Side-chain changes in a minibinder for selenocysteine-specific elongation factor

The starting design is a helical minibinder of 73 residues that rests mainly by its third helix against the target, selenocysteine-specific elongation factor from Gammaproteobacteria. All structures and outcomes here are computed, with no binding measurements behind them.

Target sequence: MWDKVDALLGDEPWWVRDLAKETGEEEQAMRQLLRSAAQQGLVTAILKDRYYRNDRLQTFADLIRELDQTHGATNAADFRDRLGVGRKLAIQILEYFDKTGFTRRRGNDHLLRDKALFTPSR

Starting binder: DERARARFSGVLQQFDREVAAAKGSGEMERLYERYKAIFRRFIAEAPSEEEKAAAKKHYTLLAQNYFQALVNS

This is the structural model for those sequences.
């Protein structure tokens, strides 16, 4: 089952319900699969039941480092515009990184906090 | 040195076992607090870039597992 999910995930976030529908699997079975995959570091739920591949999340962390280096912070509107996504998703992604300790929120800015997190492996 | 490398490898194996066995956000929080200090020390004291990279990767995995436990609670 993981091989099917891995092929579907791509660069977009997926709801557990939508992955279950697309694969023909029960929603609870899909939720358990994704929780196991998250423990292994393959995917992350940025909020309940909405998953990104960790490779994709790493590209967001890289952008946050770039913006922090060039502007001293990551502005939420700039982050949204660089990704080409809606405001709500951009905020959900930034709030995920705040909760890991990678960044901390200051108004509309997110400041790099723990530089040891999400370092590029290559 | 070789003793530090063997100890680091043993800590990583123990981490994997404890994460797999943790039940609920309370147990995961205790693991997070304990292993955060351990992995930060390994990153600071790593004898090679390979070991530093492995420590950083596990530090990120720790933070992600803690967040997942909170999201799922």
């Amino acid at each position: 089952m993981w091989d099917k999910v891995d092929a579907l995930l791509g660069d977009e976030p997926w709801w557990v319900r939508d992955l279950a529908k697309e694969t023909g699997e029960e929603e609870q079975a899909m939720r358990q699969l994704l929780r196991s995959a998250a423990q292994q570091g393959l995917v992350t739920a940025i909020l309940k039941d909405r998953y990104y591949r960790n490779d994709r999340l790493q590209t967001f962390a890289d952008l946050i480092r770039e913006l922090d280096q060039t502007h001293g912070a990551t502005n939420a509107a700039d982050f949204r515009d660089r990704l080409g996504v809606g405001r709500k998703l951009a905020i959900q992604i930034l709030e995920y990184f705040d909760k890991t300790g990678f960044t901390r929120r200051r108004g509309n800015d997110h400041l790099l906090r723990d530089k040891a997190l999400f370092t590029p492996s290559r | 040195d070789e003793r530090a490398r063997a100890r680091f490898s043993g800590v990583l194996q123990q981490f994997d076992r404890e994460v797999a066995a943790a039940k609920g956000s309370g147990e995961m929080e205790r693991l997070y607090e304990r292993y955060k200090a351990i992995f930060r020390r390994f990153i600071a004291e790593a004898p090679s870039e390979e070991e530093k990279a492995a420590a950083k990767k596990h530090y990120t995995l720790l933070a992600q597992n803690y967040f997942q436990a909170l999201v799922n609670s």

Early in that helix, binder Lys56, Tyr59 and Thr60 meet a target loop running from Asp114 to Thr119. In the middle, binder Gln64 and Phe67 reach target Tyr96 and its surroundings. Farther along, binder Gln68, Val71 and Asn72 lie against the target strand containing Ala45 and the helix bearing Arg35. Each variant is built on the current lead, initially this design, and compared with it.

Q: Binder Ala63, in the third helix, only grazes target Thr100 and Leu117. What does p.Ala63Met do?

A: The variant comes out level in the prediction, so alanine stays. Methionine packs against target Thr100, Leu117 and Phe118, while binder Asn65 loses its hydrogen bond to the target's Gln39 backbone. Gain and loss may cancel.

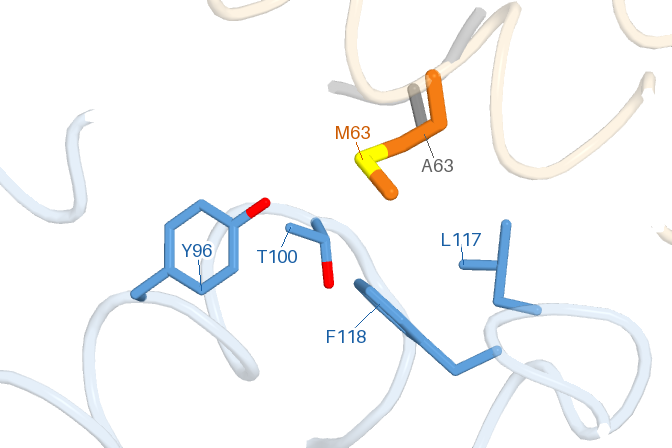
Close-up of p.Ala63Met, with the old side chain gray, the new one orange, and target Tyr96, Thr100, Leu117 and Phe118 blue. The close-ups each come from a single predicted structure, whose polar contacts are dashed; the text counts only contacts that most of the models share.

Q: Near the binder's end, Asn72 rests against target Arg35. How does p.Asn72Glu fare?

A: The prediction is about even, and the change is dropped. Glutamate adds a salt bridge to that arginine, perhaps offset as binder Asn65 loses its hydrogen bond and Gln68 its packing against target Ala38 and Ala45.

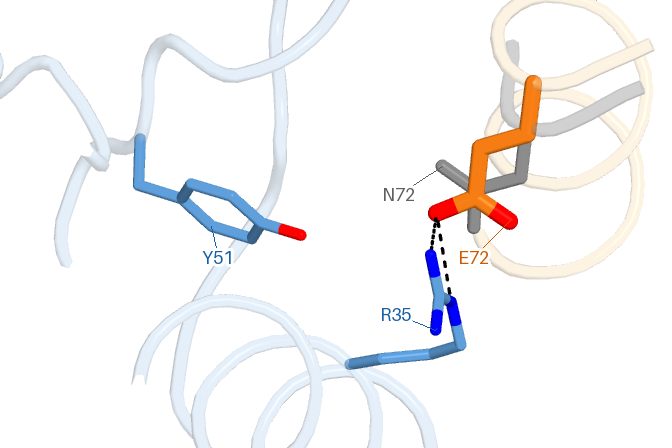
The p.Asn72Glu change beside target Arg35 and Tyr51.

Q: Arg40, in the binder's second helix, forms a salt bridge with target Asp114. What follows from p.Arg40Asn?

A: Neither design pulls ahead, and arginine remains. Asparagine gives up the bridge and only brushes target Ala116, suggesting that this charge pair contributes little.

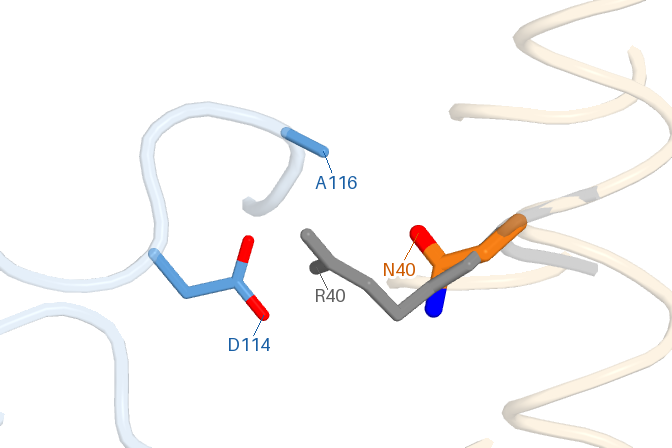
The p.Arg40Asn change with target Asp114 and Ala116.

Q: Binder Ile43, also in the second helix, makes glancing contact with target Ala116. What about p.Ile43Leu?

A: It comes out behind in the prediction and is set aside. Leucine makes the same faint contact, so the interface offers no explanation. Its different branching might affect packing within the binder.

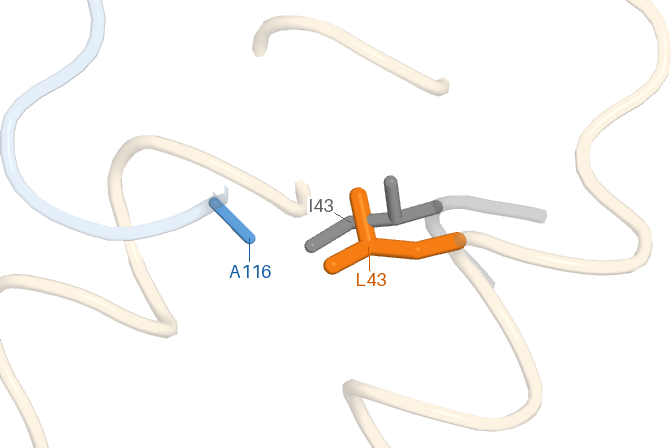
The p.Ile43Leu change near target Ala116.

Q: Binder Lys56 lies against Thr119 in the target loop. How does p.Lys56Leu compare?

A: This variant comes out ahead in the prediction and becomes the current lead. Leucine keeps that contact and adds target Ala116. The extra nonpolar packing may help, as may removing lysine's positive charge.

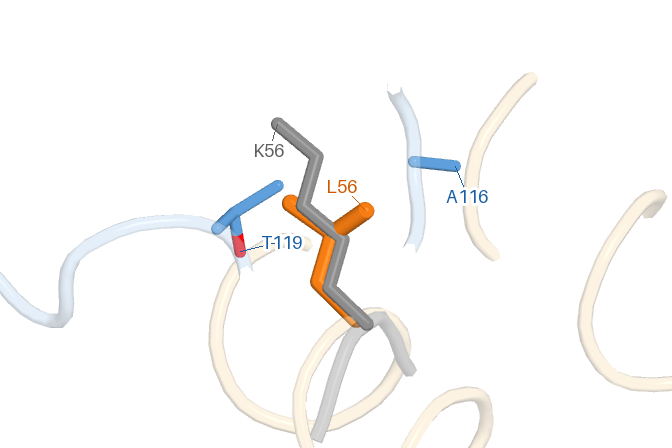
The p.Lys56Leu change with target Ala116 and Thr119.

Q: Binder Gln64 hydrogen-bonds to target Thr44 and Tyr96 and touches Phe118. Binder Gln68 bonds to the target's Ala45 backbone and packs against Ala38, Thr44 and Ala45, while binder Val71 meets target Leu47 and Lys48. What happens with p.Gln64Leu, p.Gln68Arg and p.Val71Gln together?

A: The prediction puts the variant far behind, and none is kept. Leucine retains only target Phe118, arginine lies against target Ala38 and Gln39, and the new glutamine hardly reaches the target. Binder Asn72 also leaves target Arg35. Losing hydrogen bonds along with packing probably hurts, though no single change can be blamed.

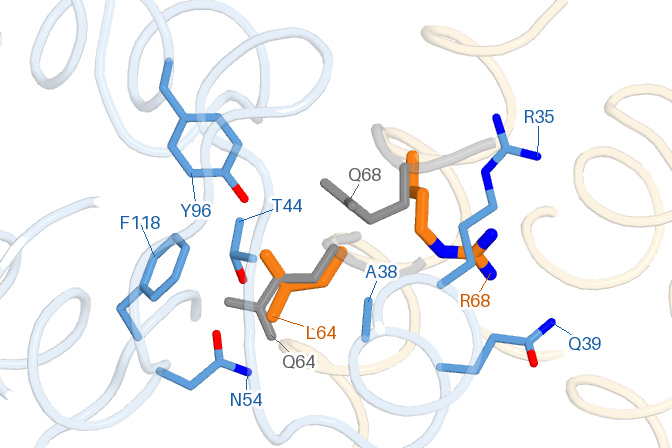
The p.Gln68Arg and p.Gln64Leu changes among target Ala38, Gln39, Thr44, Tyr96 and Phe118.

Q: The ring of binder Phe67 sits against target Ile46, Tyr96 and Lys99. What does p.Phe67Arg do?

A: It falls far behind in the prediction, so phenylalanine stays. Arginine hydrogen-bonds to target Tyr96 and the Leu117 backbone, and the binder shifts. Binder Tyr32 and Tyr59 gain contacts, but Leu56 loses its packing and Arg40 its salt bridge. A charged group seems poorly suited to this largely nonpolar patch.

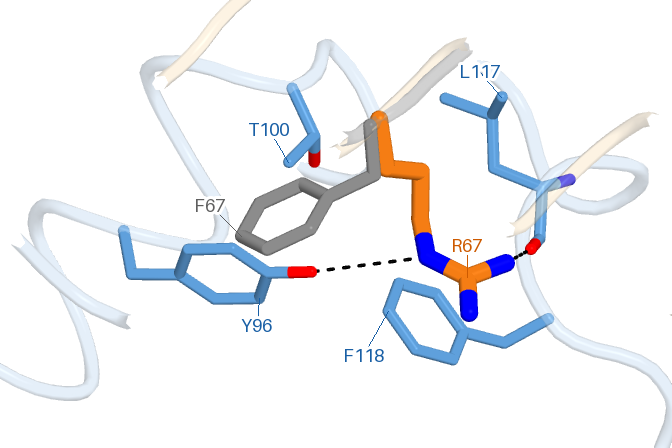
The p.Phe67Arg change with target Tyr96, Thr100, Leu117 and Phe118, the old binder laid onto the new pose.

Q: Binder Leu56 touches target Ala116 and Thr119. Where does p.Leu56Glu land?

A: It comes out level, and leucine is retained. Glutamate packs against target Thr119 and hydrogen-bonds to it. That bond may replace the lost alanine contact, or perhaps what matters here is being rid of lysine.

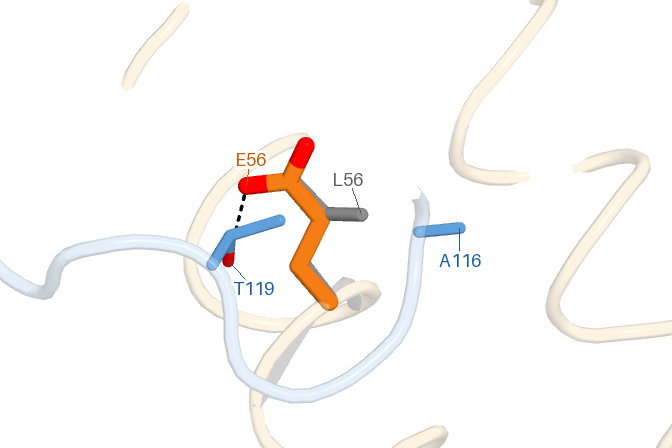
The p.Leu56Glu change beside target Ala116 and Thr119.

Q: Binder Gln68 contacts target Ala38, Thr44 and Ala45, bonding to the last one's backbone. What comes of p.Gln68Met?

A: The prediction is roughly tied, leaving the current lead in place. Methionine fits against target Ala38, Ala45 and Tyr51. This packing may compensate for the missing hydrogen bond and for contacts lost nearby with target Lys48 and Arg35.

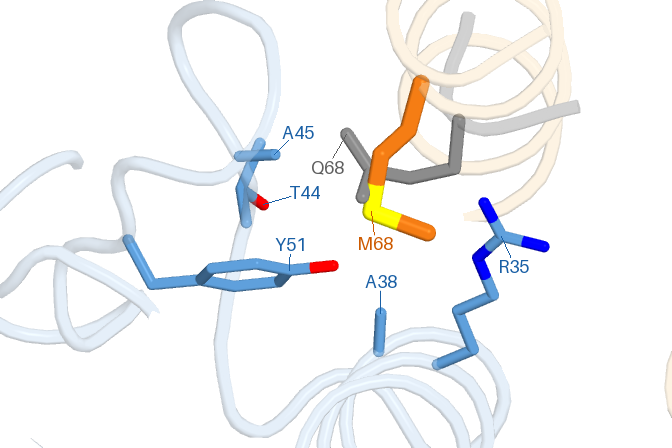
The p.Gln68Met change among target Arg35, Ala38, Thr44, Ala45 and Tyr51.

Q: And what of p.Gln68Ser, which shortens that same binder side chain beside target Ala45?

A: This too finishes level and is not kept. Serine preserves the backbone hydrogen bond without the packing, and binder Gln64 switches from target Thr44 and Tyr96 to Asn54. The site appears to accept several arrangements.

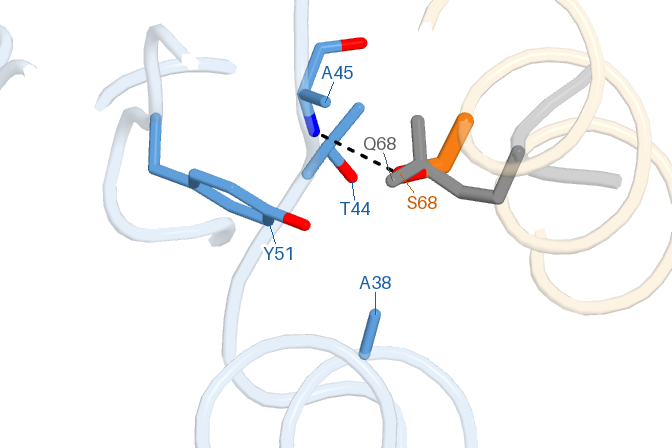
The p.Gln68Ser change with target Ala38, Thr44, Ala45 and Tyr51.

Q: Binder Ala6, in the first helix, has no lasting target contact. Binder Phe67 meets target Ile46, Tyr96 and Lys99, and binder Gln68 holds the target's Ala45 backbone. How do p.Ala6Arg, p.Phe67Val and p.Gln68Leu fare together?

A: They come out ahead in the prediction, and all three enter the current lead. Arginine makes no steady contact, valine packs against target Tyr96, Lys99 and Thr100, and leucine against target Ala38 and Gln39. Binder Gln64 loses its bond to target Tyr96. The nonpolar pair may fit better, but the individual contributions are not separated.

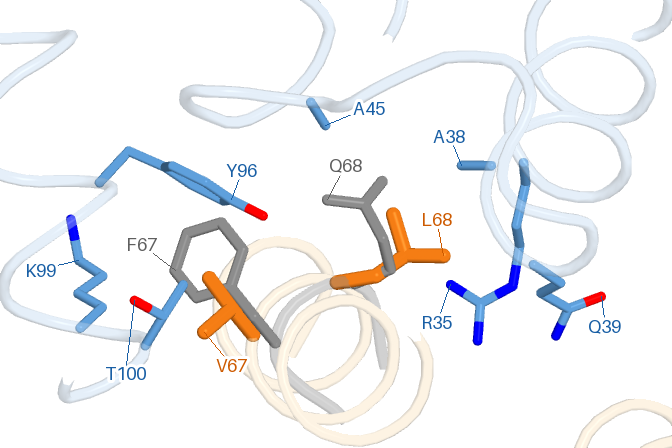
The p.Gln68Leu and p.Phe67Val changes among target Ala38, Gln39, Tyr96, Lys99 and Thr100.

Q: Binder Val71 now rests on target Leu47 alone. What does p.Val71Ile bring?

A: The prediction hardly moves, so valine stays. The larger isoleucine also reaches target Lys48, while binder Leu68 loses target Gln39. Either branched nonpolar residue seems adequate.

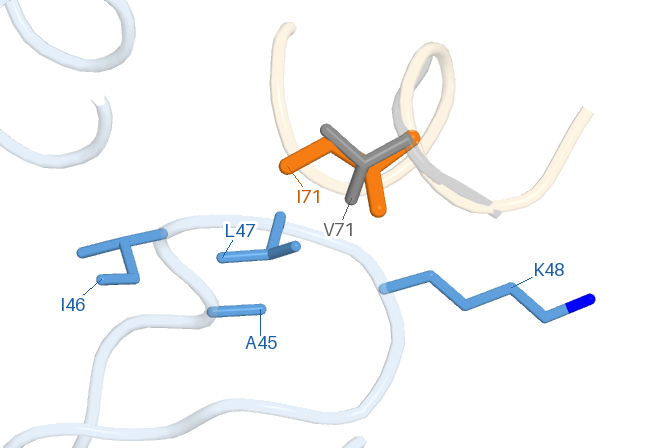
The p.Val71Ile change beside target Ala45, Ile46, Leu47 and Lys48.

Q: Gly10, in the binder's first helix, has no regular partner on the target. What about p.Gly10Ala?

A: The two designs come out even, and glycine remains. Alanine finds no partner either. It generally favors helices more than glycine does, but no benefit shows here.

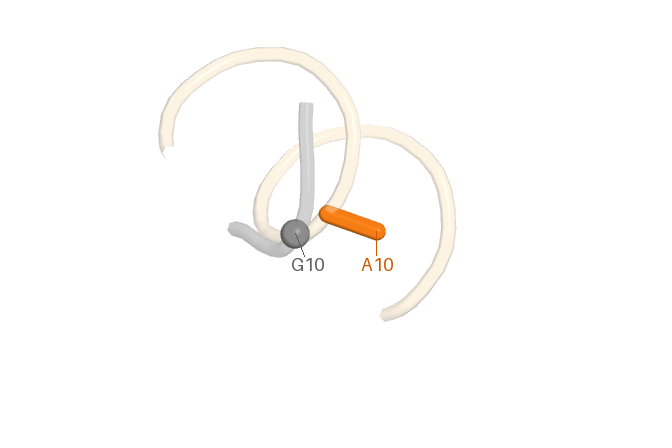
The p.Gly10Ala change, with no target residue near enough to draw.

Q: Binder Leu56 touches target Ala116 and Thr119, binder Asn65 bonds to the target's Gln39 backbone, and binder Val67 meets target Tyr96, Lys99 and Thr100. What follows from p.Leu56Met, p.Asn65Glu and p.Val67Pro?

A: The variant comes out far behind in the prediction and is discarded. Its placement is too uncertain for contacts to be read. Proline lacks the backbone hydrogen a helix needs and may disrupt the main binding helix, although the other changes could contribute.

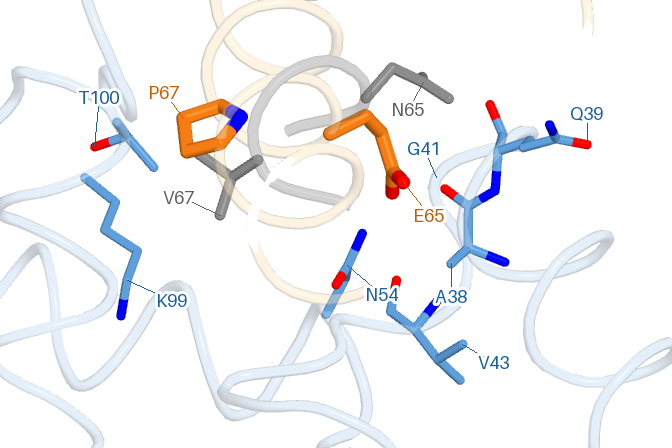
The p.Val67Pro and p.Asn65Glu changes, laid onto the earlier design's pose, near target Gln39, Asn54, Lys99 and Thr100.

Q: Asp1, in the loop at the binder's tip, makes no steady target contact. How does p.Asp1Leu compare?

A: The prediction places it ahead, making it the current lead. Leucine does not engage the target either. Elsewhere, binder Tyr32 and Ala63 gain contacts with target Thr100, while binder Asn65 loses its hydrogen bond and Leu68 its packing with target Gln39. The effect seems indirect, and the contacts do not reveal its cause.

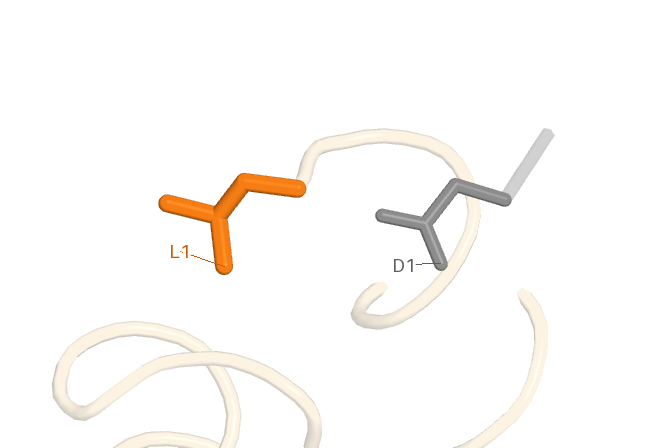
The p.Asp1Leu change, the old binder laid onto the new pose, with no target residue near enough to draw.

Q: Binder Tyr32, in the second helix, touches target Thr100 and bonds to its backbone. Binder Tyr59 bonds to target Asp114 and lies against Ala116 and Leu117, while binder Val67 meets target Tyr96, Lys99 and Thr100. What do p.Tyr32Ser, p.Tyr59Asn and p.Val67His do?

A: Together they land far behind in the prediction, and the current lead stands. Serine loses steady contact and asparagine only skims the loop. Histidine bonds to the target's Ala45 backbone but leaves Thr100, and binder Ala63 and Val71 lose packing too. Removing both aromatic rings is a plausible cause, though histidine may share the blame.

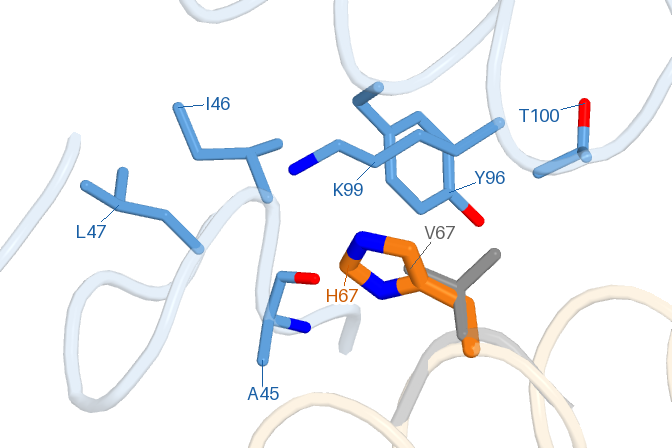
The p.Val67His change among target Ala45, Tyr96, Lys99 and Thr100.

Q: Binder Ala63 now sits against target Thr100 and Leu117. Where does p.Ala63Gly land?

A: It comes out level and is not adopted. Glycine only brushes target Thr100, while binder Arg40 regains its bridge to target Asp114. As methionine also tied earlier, side-chain size here seems to matter little.

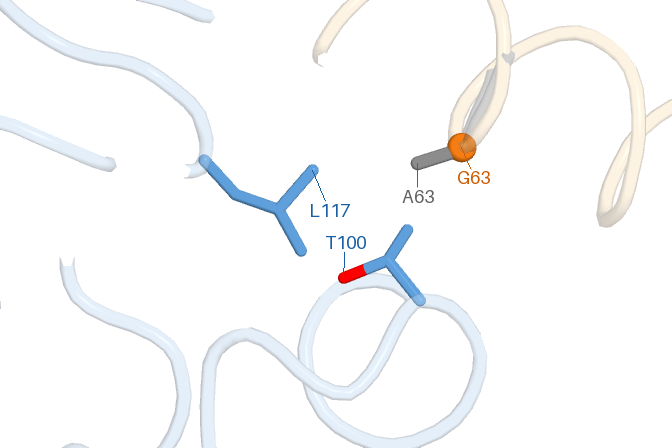
The p.Ala63Gly change with target Thr100 and Leu117.

Q: Binder Asn72 still leans on target Arg35. What does p.Asn72Gln do?

A: The prediction is about the same, so asparagine stays. Glutamine hydrogen-bonds to that arginine as binder Leu68 loses contact with it, possibly an even trade.

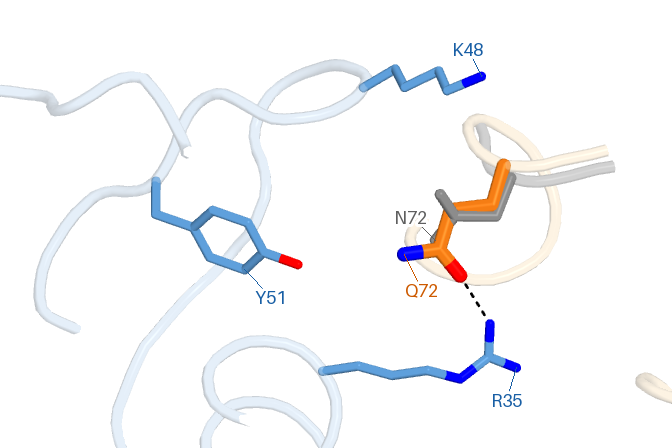
The p.Asn72Gln change beside target Arg35, Lys48 and Tyr51.

The best design overall carries p.Asp1Leu, p.Ala6Arg, p.Lys56Leu, p.Phe67Val and p.Gln68Leu. It comes out far ahead of the start in the prediction, with a confidently modelled interface.

Final binder: LERARRRFSGVLQQFDREVAAAKGSGEMERLYERYKAIFRRFIAEAPSEEEKAAALKHYTLLAQNYVLALVNS

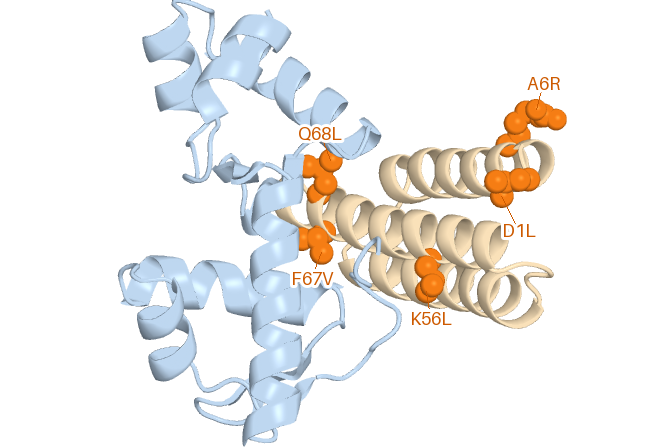
The whole final complex, target pale blue and binder pale orange, with side chains that differ from the start as orange spheres.

The predictions favor an unbroken third helix that combines nonpolar packing with a few hydrogen bonds. Binder Tyr59 and Thr60 hold the target loop, binder Gln64 bonds to target Thr44, and binder Tyr32 reaches target Thr100 from the second helix, though none was changed alone. Binder position 56 does well with leucine or glutamate, 67 with valine or phenylalanine, and 71 with valine or isoleucine. Leucine at position 1 and isoleucine at 43 are favored for reasons the contacts leave open.

Binder positions 40, 63, 68 and 72 tolerate some variety, and an added salt bridge or hydrogen bond at 72 brings no predicted gain. The predictions argue against lysine at 56 and arginine at 67. On the evidence of combined changes, they also discourage proline within the binding helix, shrinking both interface tyrosines, and stripping the contacts of positions 64, 68 and 71 at once.